Mutating a minibinder against a DUF4351 protein

The target is a DUF4351 domain-containing protein from Oscillatoriales.

Target sequence: EASEEVFRRRLDLVESILVSKFPQLSLEEIREMLDITQVRLEDTRFYRDVLQKGREEGREEAQTQMLLRLLTRRCGELSDMQRQQVISLNSGQRDELAEALLDFRGMEDLVHWLQSI

Starting binder sequence: DKVLLAIVFYIAAEVVANIVKRFGYSKEELEEVADEIFVDLFPEDPDEDDKEIYNSILDEFYDELNQ

The predicted pose of the binder on its target:
Amino acid sequence: EASEEVFRRRLDLVESILVSKFPQLSLEEIREMLDITQVRLEDTRFYRDVLQKGREEGREEAQTQMLLRLLTRRCGELSDMQRQQVISLNSGQRDELAEALLDFRGMEDLVHWLQSI
Amino acid sequence: DKVLLAIVFYIAAEVVANIVKRFGYSKEELEEVADEIFVDLFPEDPDEDDKEIYNSILDEFYDELNQ
Repeated sequence: EASEEVFRRRLDLVESILVSKFPQLSLEEIREMLDITQVRLEDTRFYRDVLQKGREEGREEAQTQMLLRLLTRRCGELSDMQRQQVISLNSGQRDELAEALLDFRGMEDLVHWLQSI
Repeated sequence: DKVLLAIVFYIAAEVVANIVKRFGYSKEELEEVADEIFVDLFPEDPDEDDKEIYNSILDEFYDELNQ
């Protein structure tokens, strides 16, 4: 719902740019071209591949944010450098940290873990 | 959301390419309009992934224009 509203607003922005740049086309013609292109795109492999990549990226970002919240609760406030290190982990390293943090007792455990990688 | 922006930019670029082809506008005019759309859709500091999406989509439509 919120994503669809954002999508429509972005297309409205594109529409206004096109109206400004191509004054020989009516607003209705530009809307029709955008609508036809959107329908055609939804049937393409490109659209499906982009949606799949976006789902993977969203999952990875959510995992990282959850780790940062859990680490803050277990270890206290992380430094900017420590946050950056956690953000830069690959998916395997994130899984390892998620398991290890269950046994963390404080910041020293996080410091030691980050140095071991 | 990068997925949403990529889809919107793809739709926009294809429409621009069709307009350019229909009215005989130049490749430079396609690039000018696409650059303006990219700047407005993506934050002021696009990262390397954003730029790669932009270039990949435009390369596809340049090939279409040269058919």

All structures here are computed, and whether a mutation strengthens, weakens or maintains binding is a prediction rather than a measurement.

Problem: The starting binder is the first template, meaning the best design so far. How does it fare with p.Ile11Val/p.Ile19Val/p.Val33Gln?

Solution: It ranks far lower. In the template, binder Ile11 meets target Thr37, Gln38 and Leu41, while binder Ile19 and Val33 share target Phe22. The variant cannot be placed reliably, so lost hydrophobic packing is only a plausible cause.

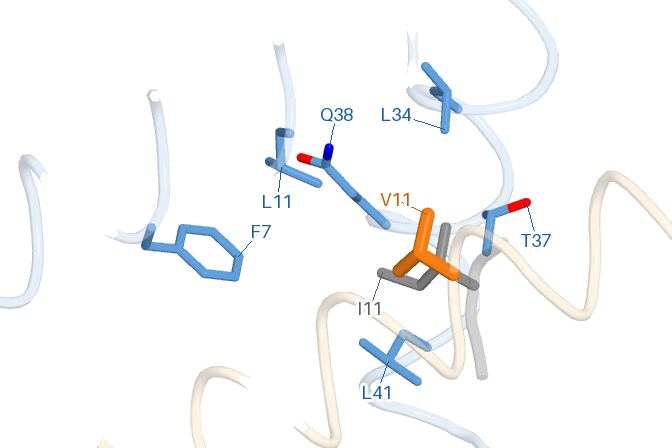
Binder p.Ile11Val, with the old side chain gray, the new one orange and target residues, including Thr37, Gln38 and Leu41, blue. Only one of the repeated predictions is pictured each time, with dashes for its possible hydrogen bonds; the text follows the consensus of the predictions, so the two can differ.

Problem: What does p.Leu4Met/p.Glu14Gln/p.Asp40Tyr do?

Solution: The design ranks about the same, and the template stays. Binder positions 4 and 40 keep their partners. Binder Gln14 still touches target Thr37 but lacks glutamate's salt bridge to target Arg40, which may therefore be dispensable.

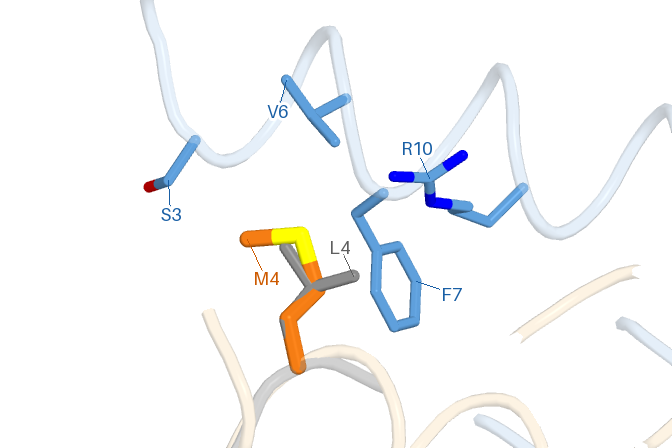
Binder p.Leu4Met beside target Ser3, Val6 and Phe7.

Problem: How does p.Ile11Met/p.Val16Glu/p.Glu32Asp compare?

Solution: It ranks worse. Binder Met11 additionally reaches target Phe7, Leu11 and Leu34, while binder position 32 loses a marginal contact. Binder Glu16 lies against target Phe22, and the cost of shielding its charge from water may outweigh the added packing.

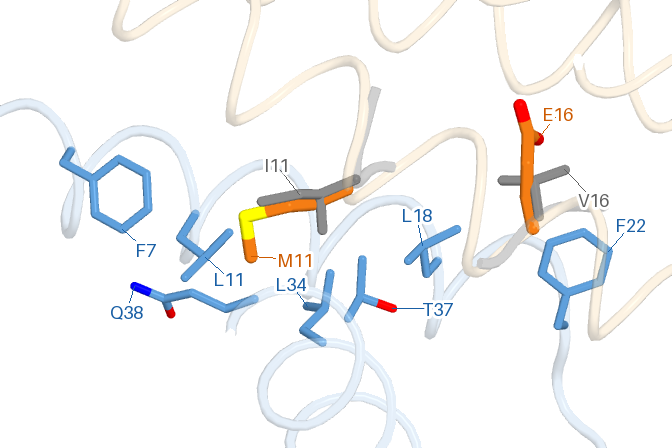
Binder p.Ile11Met/p.Val16Glu with target Phe7, Leu11, Phe22 and Leu34.

Problem: What follows from p.Ile11His/p.Val33Ile/p.Glu36Gln?

Solution: The predicted effect is strongly negative, and no dependable complex emerges. Polar histidine may suit the largely hydrophobic surroundings of binder position 11 poorly, and glutamine cannot reproduce binder Glu36's salt bridge with target Lys21.

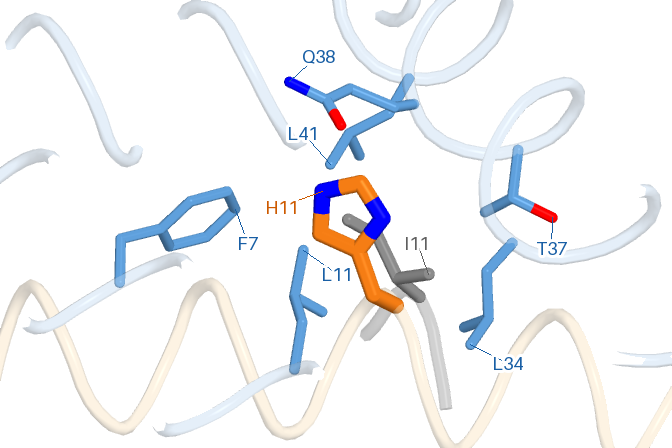
Binder p.Ile11His among target Leu34, Thr37 and Leu41.

Problem: Where does p.Leu5Ile/p.Glu32Ala rank?

Solution: Roughly level with the template, which is retained. Binder position 5 loosens against target Arg10, position 32 stops grazing target Lys21, and binder Val15 picks up target Thr37. Neither replaced side chain appears essential.

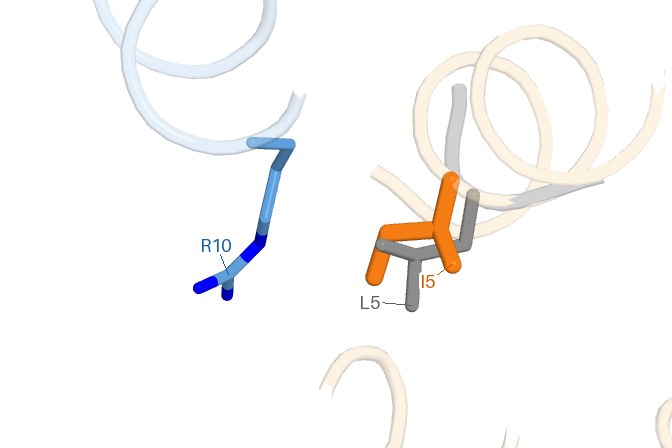
Binder p.Leu5Ile beside target Arg10.

Problem: What happens with p.Tyr10Lys/p.Ile11Arg/p.Tyr25Thr?

Solution: The design ranks far worse, and its position on the target is uncertain. Arginine brings charge to a hydrophobic site, and threonine may be too short to replace binder Tyr25, which touches target Phe22 and hydrogen-bonds to target Gln24. The individual effects cannot be separated.

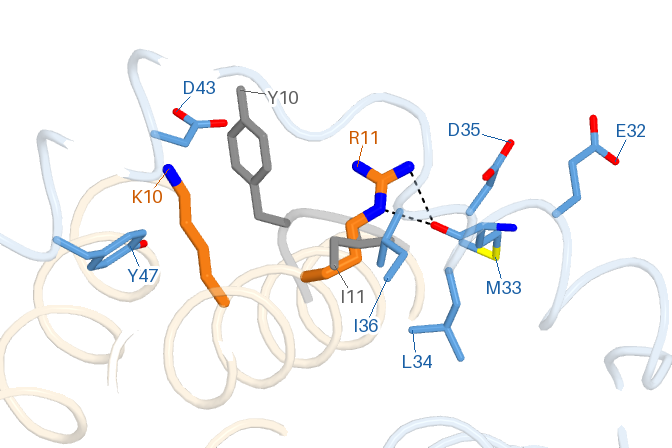
Binder p.Tyr10Lys/p.Ile11Arg with target Met33, Leu34, Asp35 and Tyr47.

Problem: How does the binder respond to p.Leu4Ala/p.Ile7Ala/p.Val15Phe?

Solution: It ranks much lower, with no trustworthy arrangement to inspect. The alanines probably remove packing around target Phe7, while phenylalanine may crowd target Met33 and Leu34, where the smaller binder Val15 fits.

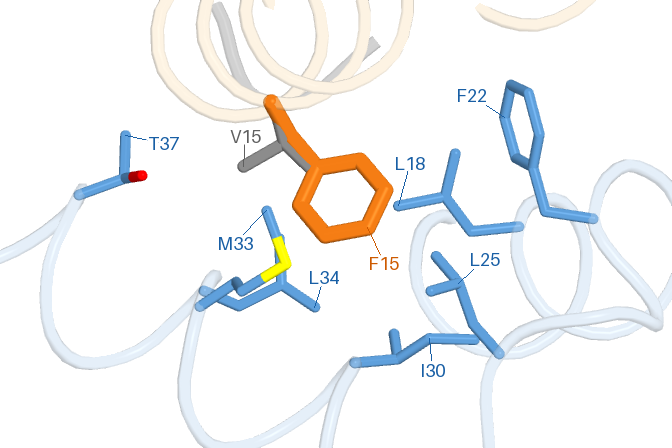
Binder p.Val15Phe near target Leu18, Met33 and Leu34.

Problem: What is the effect of p.Val3Pro/p.Leu4Ile/p.Val16Ala?

Solution: The predicted effect is positive, and this becomes the template. Binder position 3, early in the first helix where proline is often tolerated, shifts from target Val50 to Gly54. Binder Ile4 keeps target Ser3 and Phe7 but leaves Val6, and binder Ala16, like valine, only brushes target Leu18. Binder Val8, Ile11 and Val15 gain target Leu11, Leu34 and Leu18 respectively, suggesting that the mutations together seat the helix more snugly.

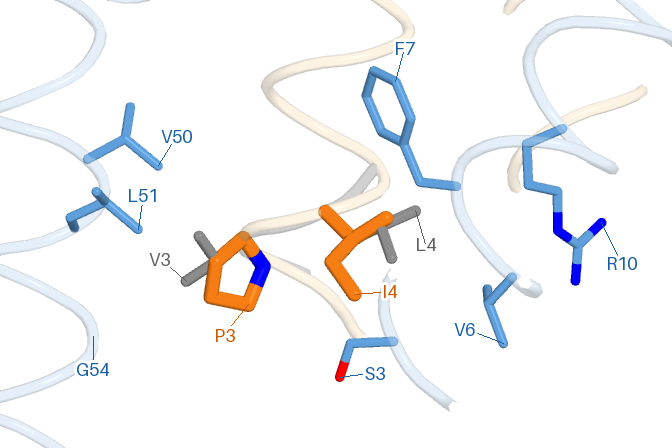
Binder p.Val3Pro/p.Leu4Ile with target Ser3, Phe7, Val50 and Gly54.

Problem: How does p.Leu5Glu/p.Arg22Gln/p.Glu36Leu fare on this template?

Solution: It ranks lower. Binder position 5 trades packing for a salt bridge with target Arg10, and binder position 36 still meets target Ile17. However, binder position 22 loses its faint contacts, Val15 loses target Leu18 and Asp40 loses target Leu13. This loosening may outweigh the new charge pair.

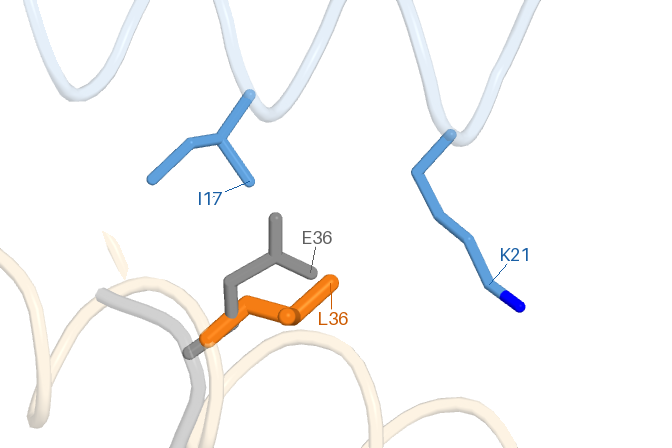
Binder p.Glu36Leu beside target Ile17 and Lys21.

Problem: What comes of p.Tyr10Arg/p.Phe23Leu/p.Asp40Asn?

Solution: The design ranks higher, and all three mutations enter the template. Binder Arg10 retains tyrosine's contacts with target Leu41 and Phe46, presumably through its long aliphatic stem. Binder Asn40 keeps target Leu13 and Ile17, while binder Leu23 touches target Gln24 and Leu25 more lightly than phenylalanine. A salt bridge appears between binder Arg22 and target Glu29, but no single change can take the credit.

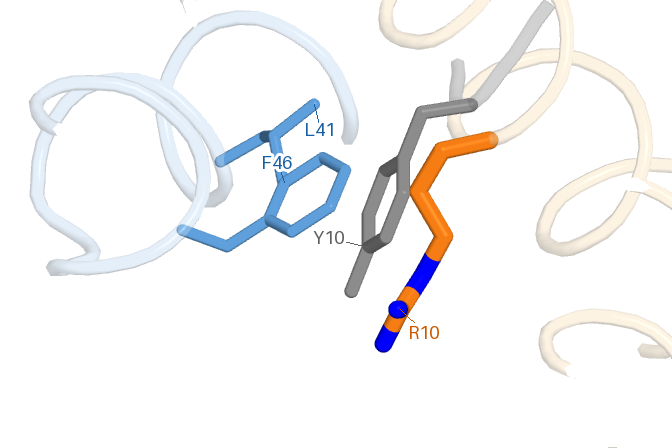
Binder p.Tyr10Arg beside target Leu41 and Phe46.

Problem: Where does p.Val8Tyr/p.Ile11Thr/p.Leu41Glu land?

Solution: It ranks far worse, without a credible binding geometry. Tyrosine may overfill binder Val8's space between target Phe7, Arg10 and Leu11. Threonine shrinks binder position 11 and makes it polar, and glutamate puts charge where binder Leu41 covers target Val14.

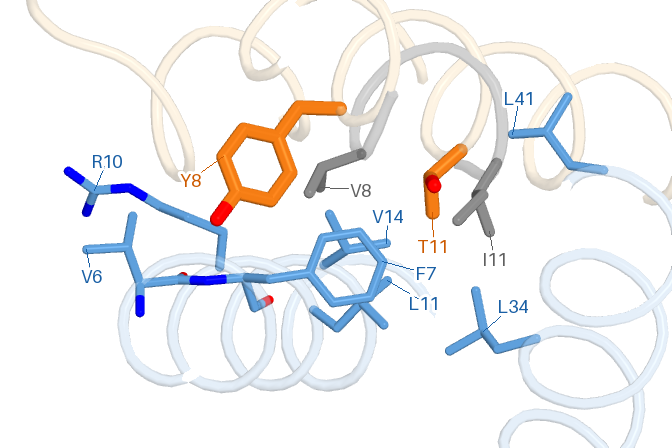
Binder p.Val8Tyr/p.Ile11Thr overlaid on the template's pose, with target Phe7, Leu11 and Leu34.

Problem: What about p.Arg10Met/p.Ala12Ser/p.Glu36His?

Solution: The predicted effect is negative and large, and the modelled placement is unreliable. Serine's hydroxyl may be unwelcome where binder Ala12 faces target Val14, and histidine probably forfeits the salt bridge from binder Glu36 to target Lys21.

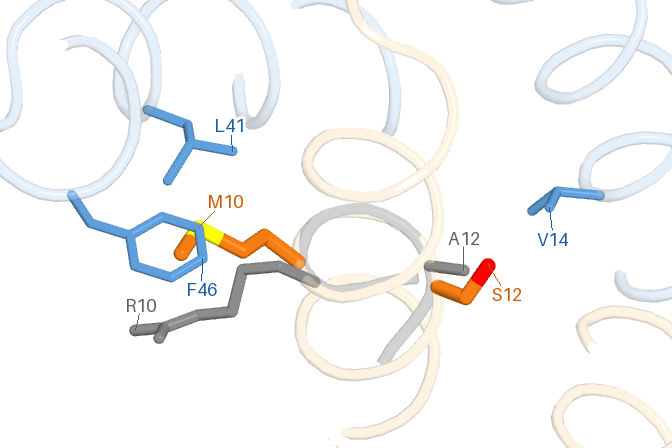
Binder p.Arg10Met/p.Ala12Ser overlaid on the template's pose, with target Val14, Leu41 and Phe46.

Problem: How does p.Leu5Gln/p.Arg22Met compare?

Solution: It ranks about equally and is not adopted. Binder Gln5 only skims target Arg10, and binder position 22 exchanges its salt bridge with target Glu29 for packing against target Leu25, possibly an even trade.

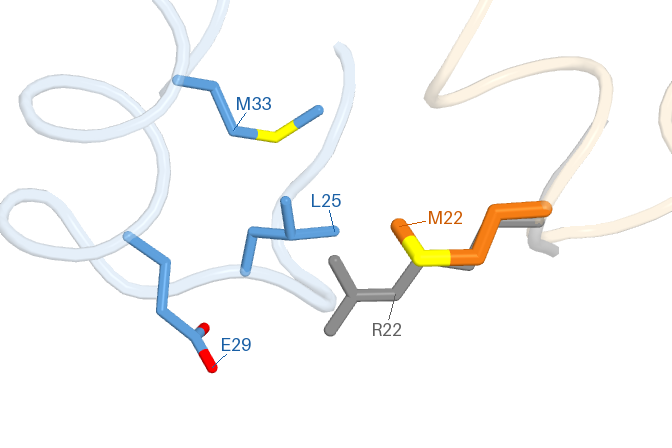
Binder p.Arg22Met with target Leu25, Glu29 and Met33.

Problem: What does p.Asp1Ser/p.Glu44Gly do?

Solution: This design ranks better and becomes the template. Both binder positions lie in loops and make no lasting contact with the target before or after, so the contacts do not explain the gain. Reduced negative charge or altered flexibility might contribute.

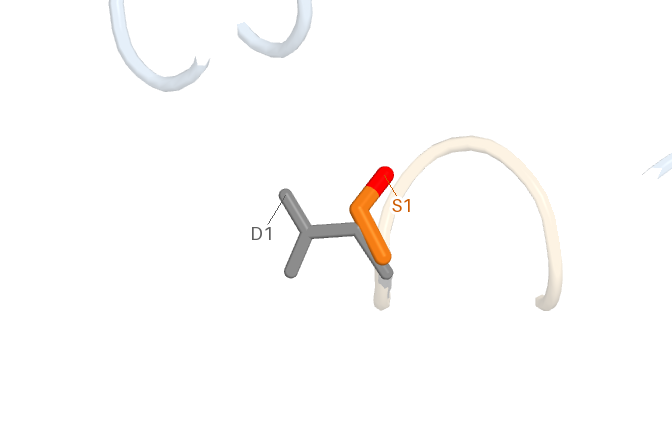
Binder p.Asp1Ser, with no target residue near enough to draw.

Problem: What results from p.Leu5Glu/p.Glu14Gln?

Solution: The predicted effect is neutral, leaving the template in place. Binder Glu5 gains a salt bridge to target Arg10 as binder position 14 loses one to target Arg40. Tolerance of p.Leu5Glu here suggests that its companions drove the earlier decline with p.Leu5Glu/p.Arg22Gln/p.Glu36Leu, although the templates differ.

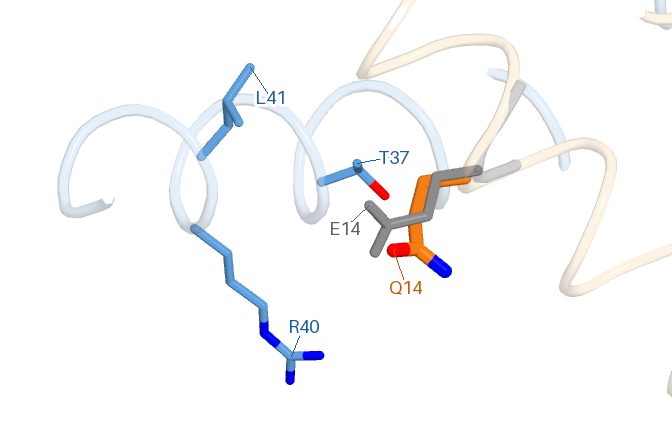
Binder p.Glu14Gln near target Thr37, Arg40 and Leu41.

Problem: How does p.Glu29Val/p.Ala34Val fare?

Solution: Its rank is essentially unchanged, so the template stands. In the binder's second helix, position 29 still just grazes target Phe22 and position 34 remains without a steady partner. Binder Arg22 again loses its salt bridge to target Glu29 at no evident cost.

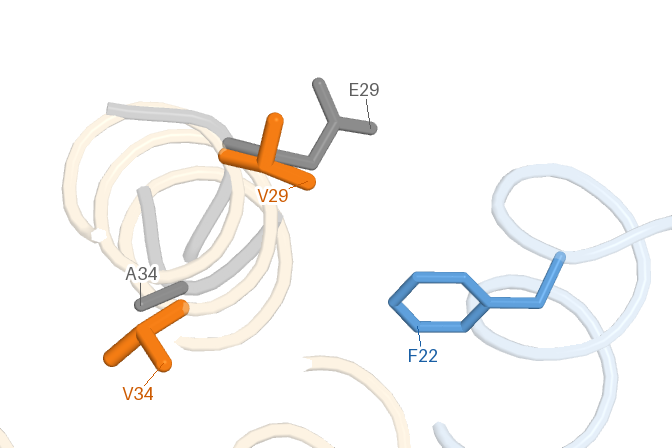
Binder p.Glu29Val/p.Ala34Val with target Phe22.

The best design overall carries p.Asp1Ser/p.Val3Pro/p.Leu4Ile/p.Tyr10Arg/p.Val16Ala/p.Phe23Leu/p.Asp40Asn/p.Glu44Gly. It ranks far higher than the starting binder, and its interface is predicted with confidence.

Final binder sequence: SKPILAIVFRIAAEVAANIVKRLGYSKEELEEVADEIFVNLFPGDPDEDDKEIYNSILDEFYDELNQ

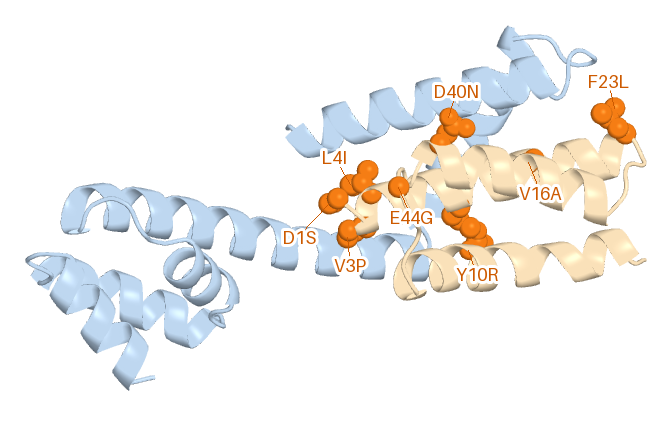
The whole final complex, with the target pale blue, the binder pale orange and side chains that differ from the start as orange spheres.

Against this target, the predictions favor a hydrophobic stripe along the binder's first helix: Ile4, Ile7, Val8, Ile11, Ala12, Val15 and Ile19. Binder Ile11, amid target Phe7, Leu34, Thr37, Gln38 and Leu41, looks central, since every design replacing it ranks lower, though always alongside other mutations. On the second helix, the favored binder keeps nonpolar Val33, Ile37 and Leu41, with Glu36 facing target Lys21.

The predictions also favor three groups of binder residues, each tested only together: Pro3, Ile4 and Ala16; Arg10, Leu23 and Asn40; and Ser1 and Gly44. Binder positions 5, 14 and 22 appear tolerant, and their salt bridges optional. The changes to avoid, as far as combined mutations can show, are aromatic bulk at binder positions 8 and 15, trimming positions 4 and 7 to alanine, and polar or charged side chains within the hydrophobic face.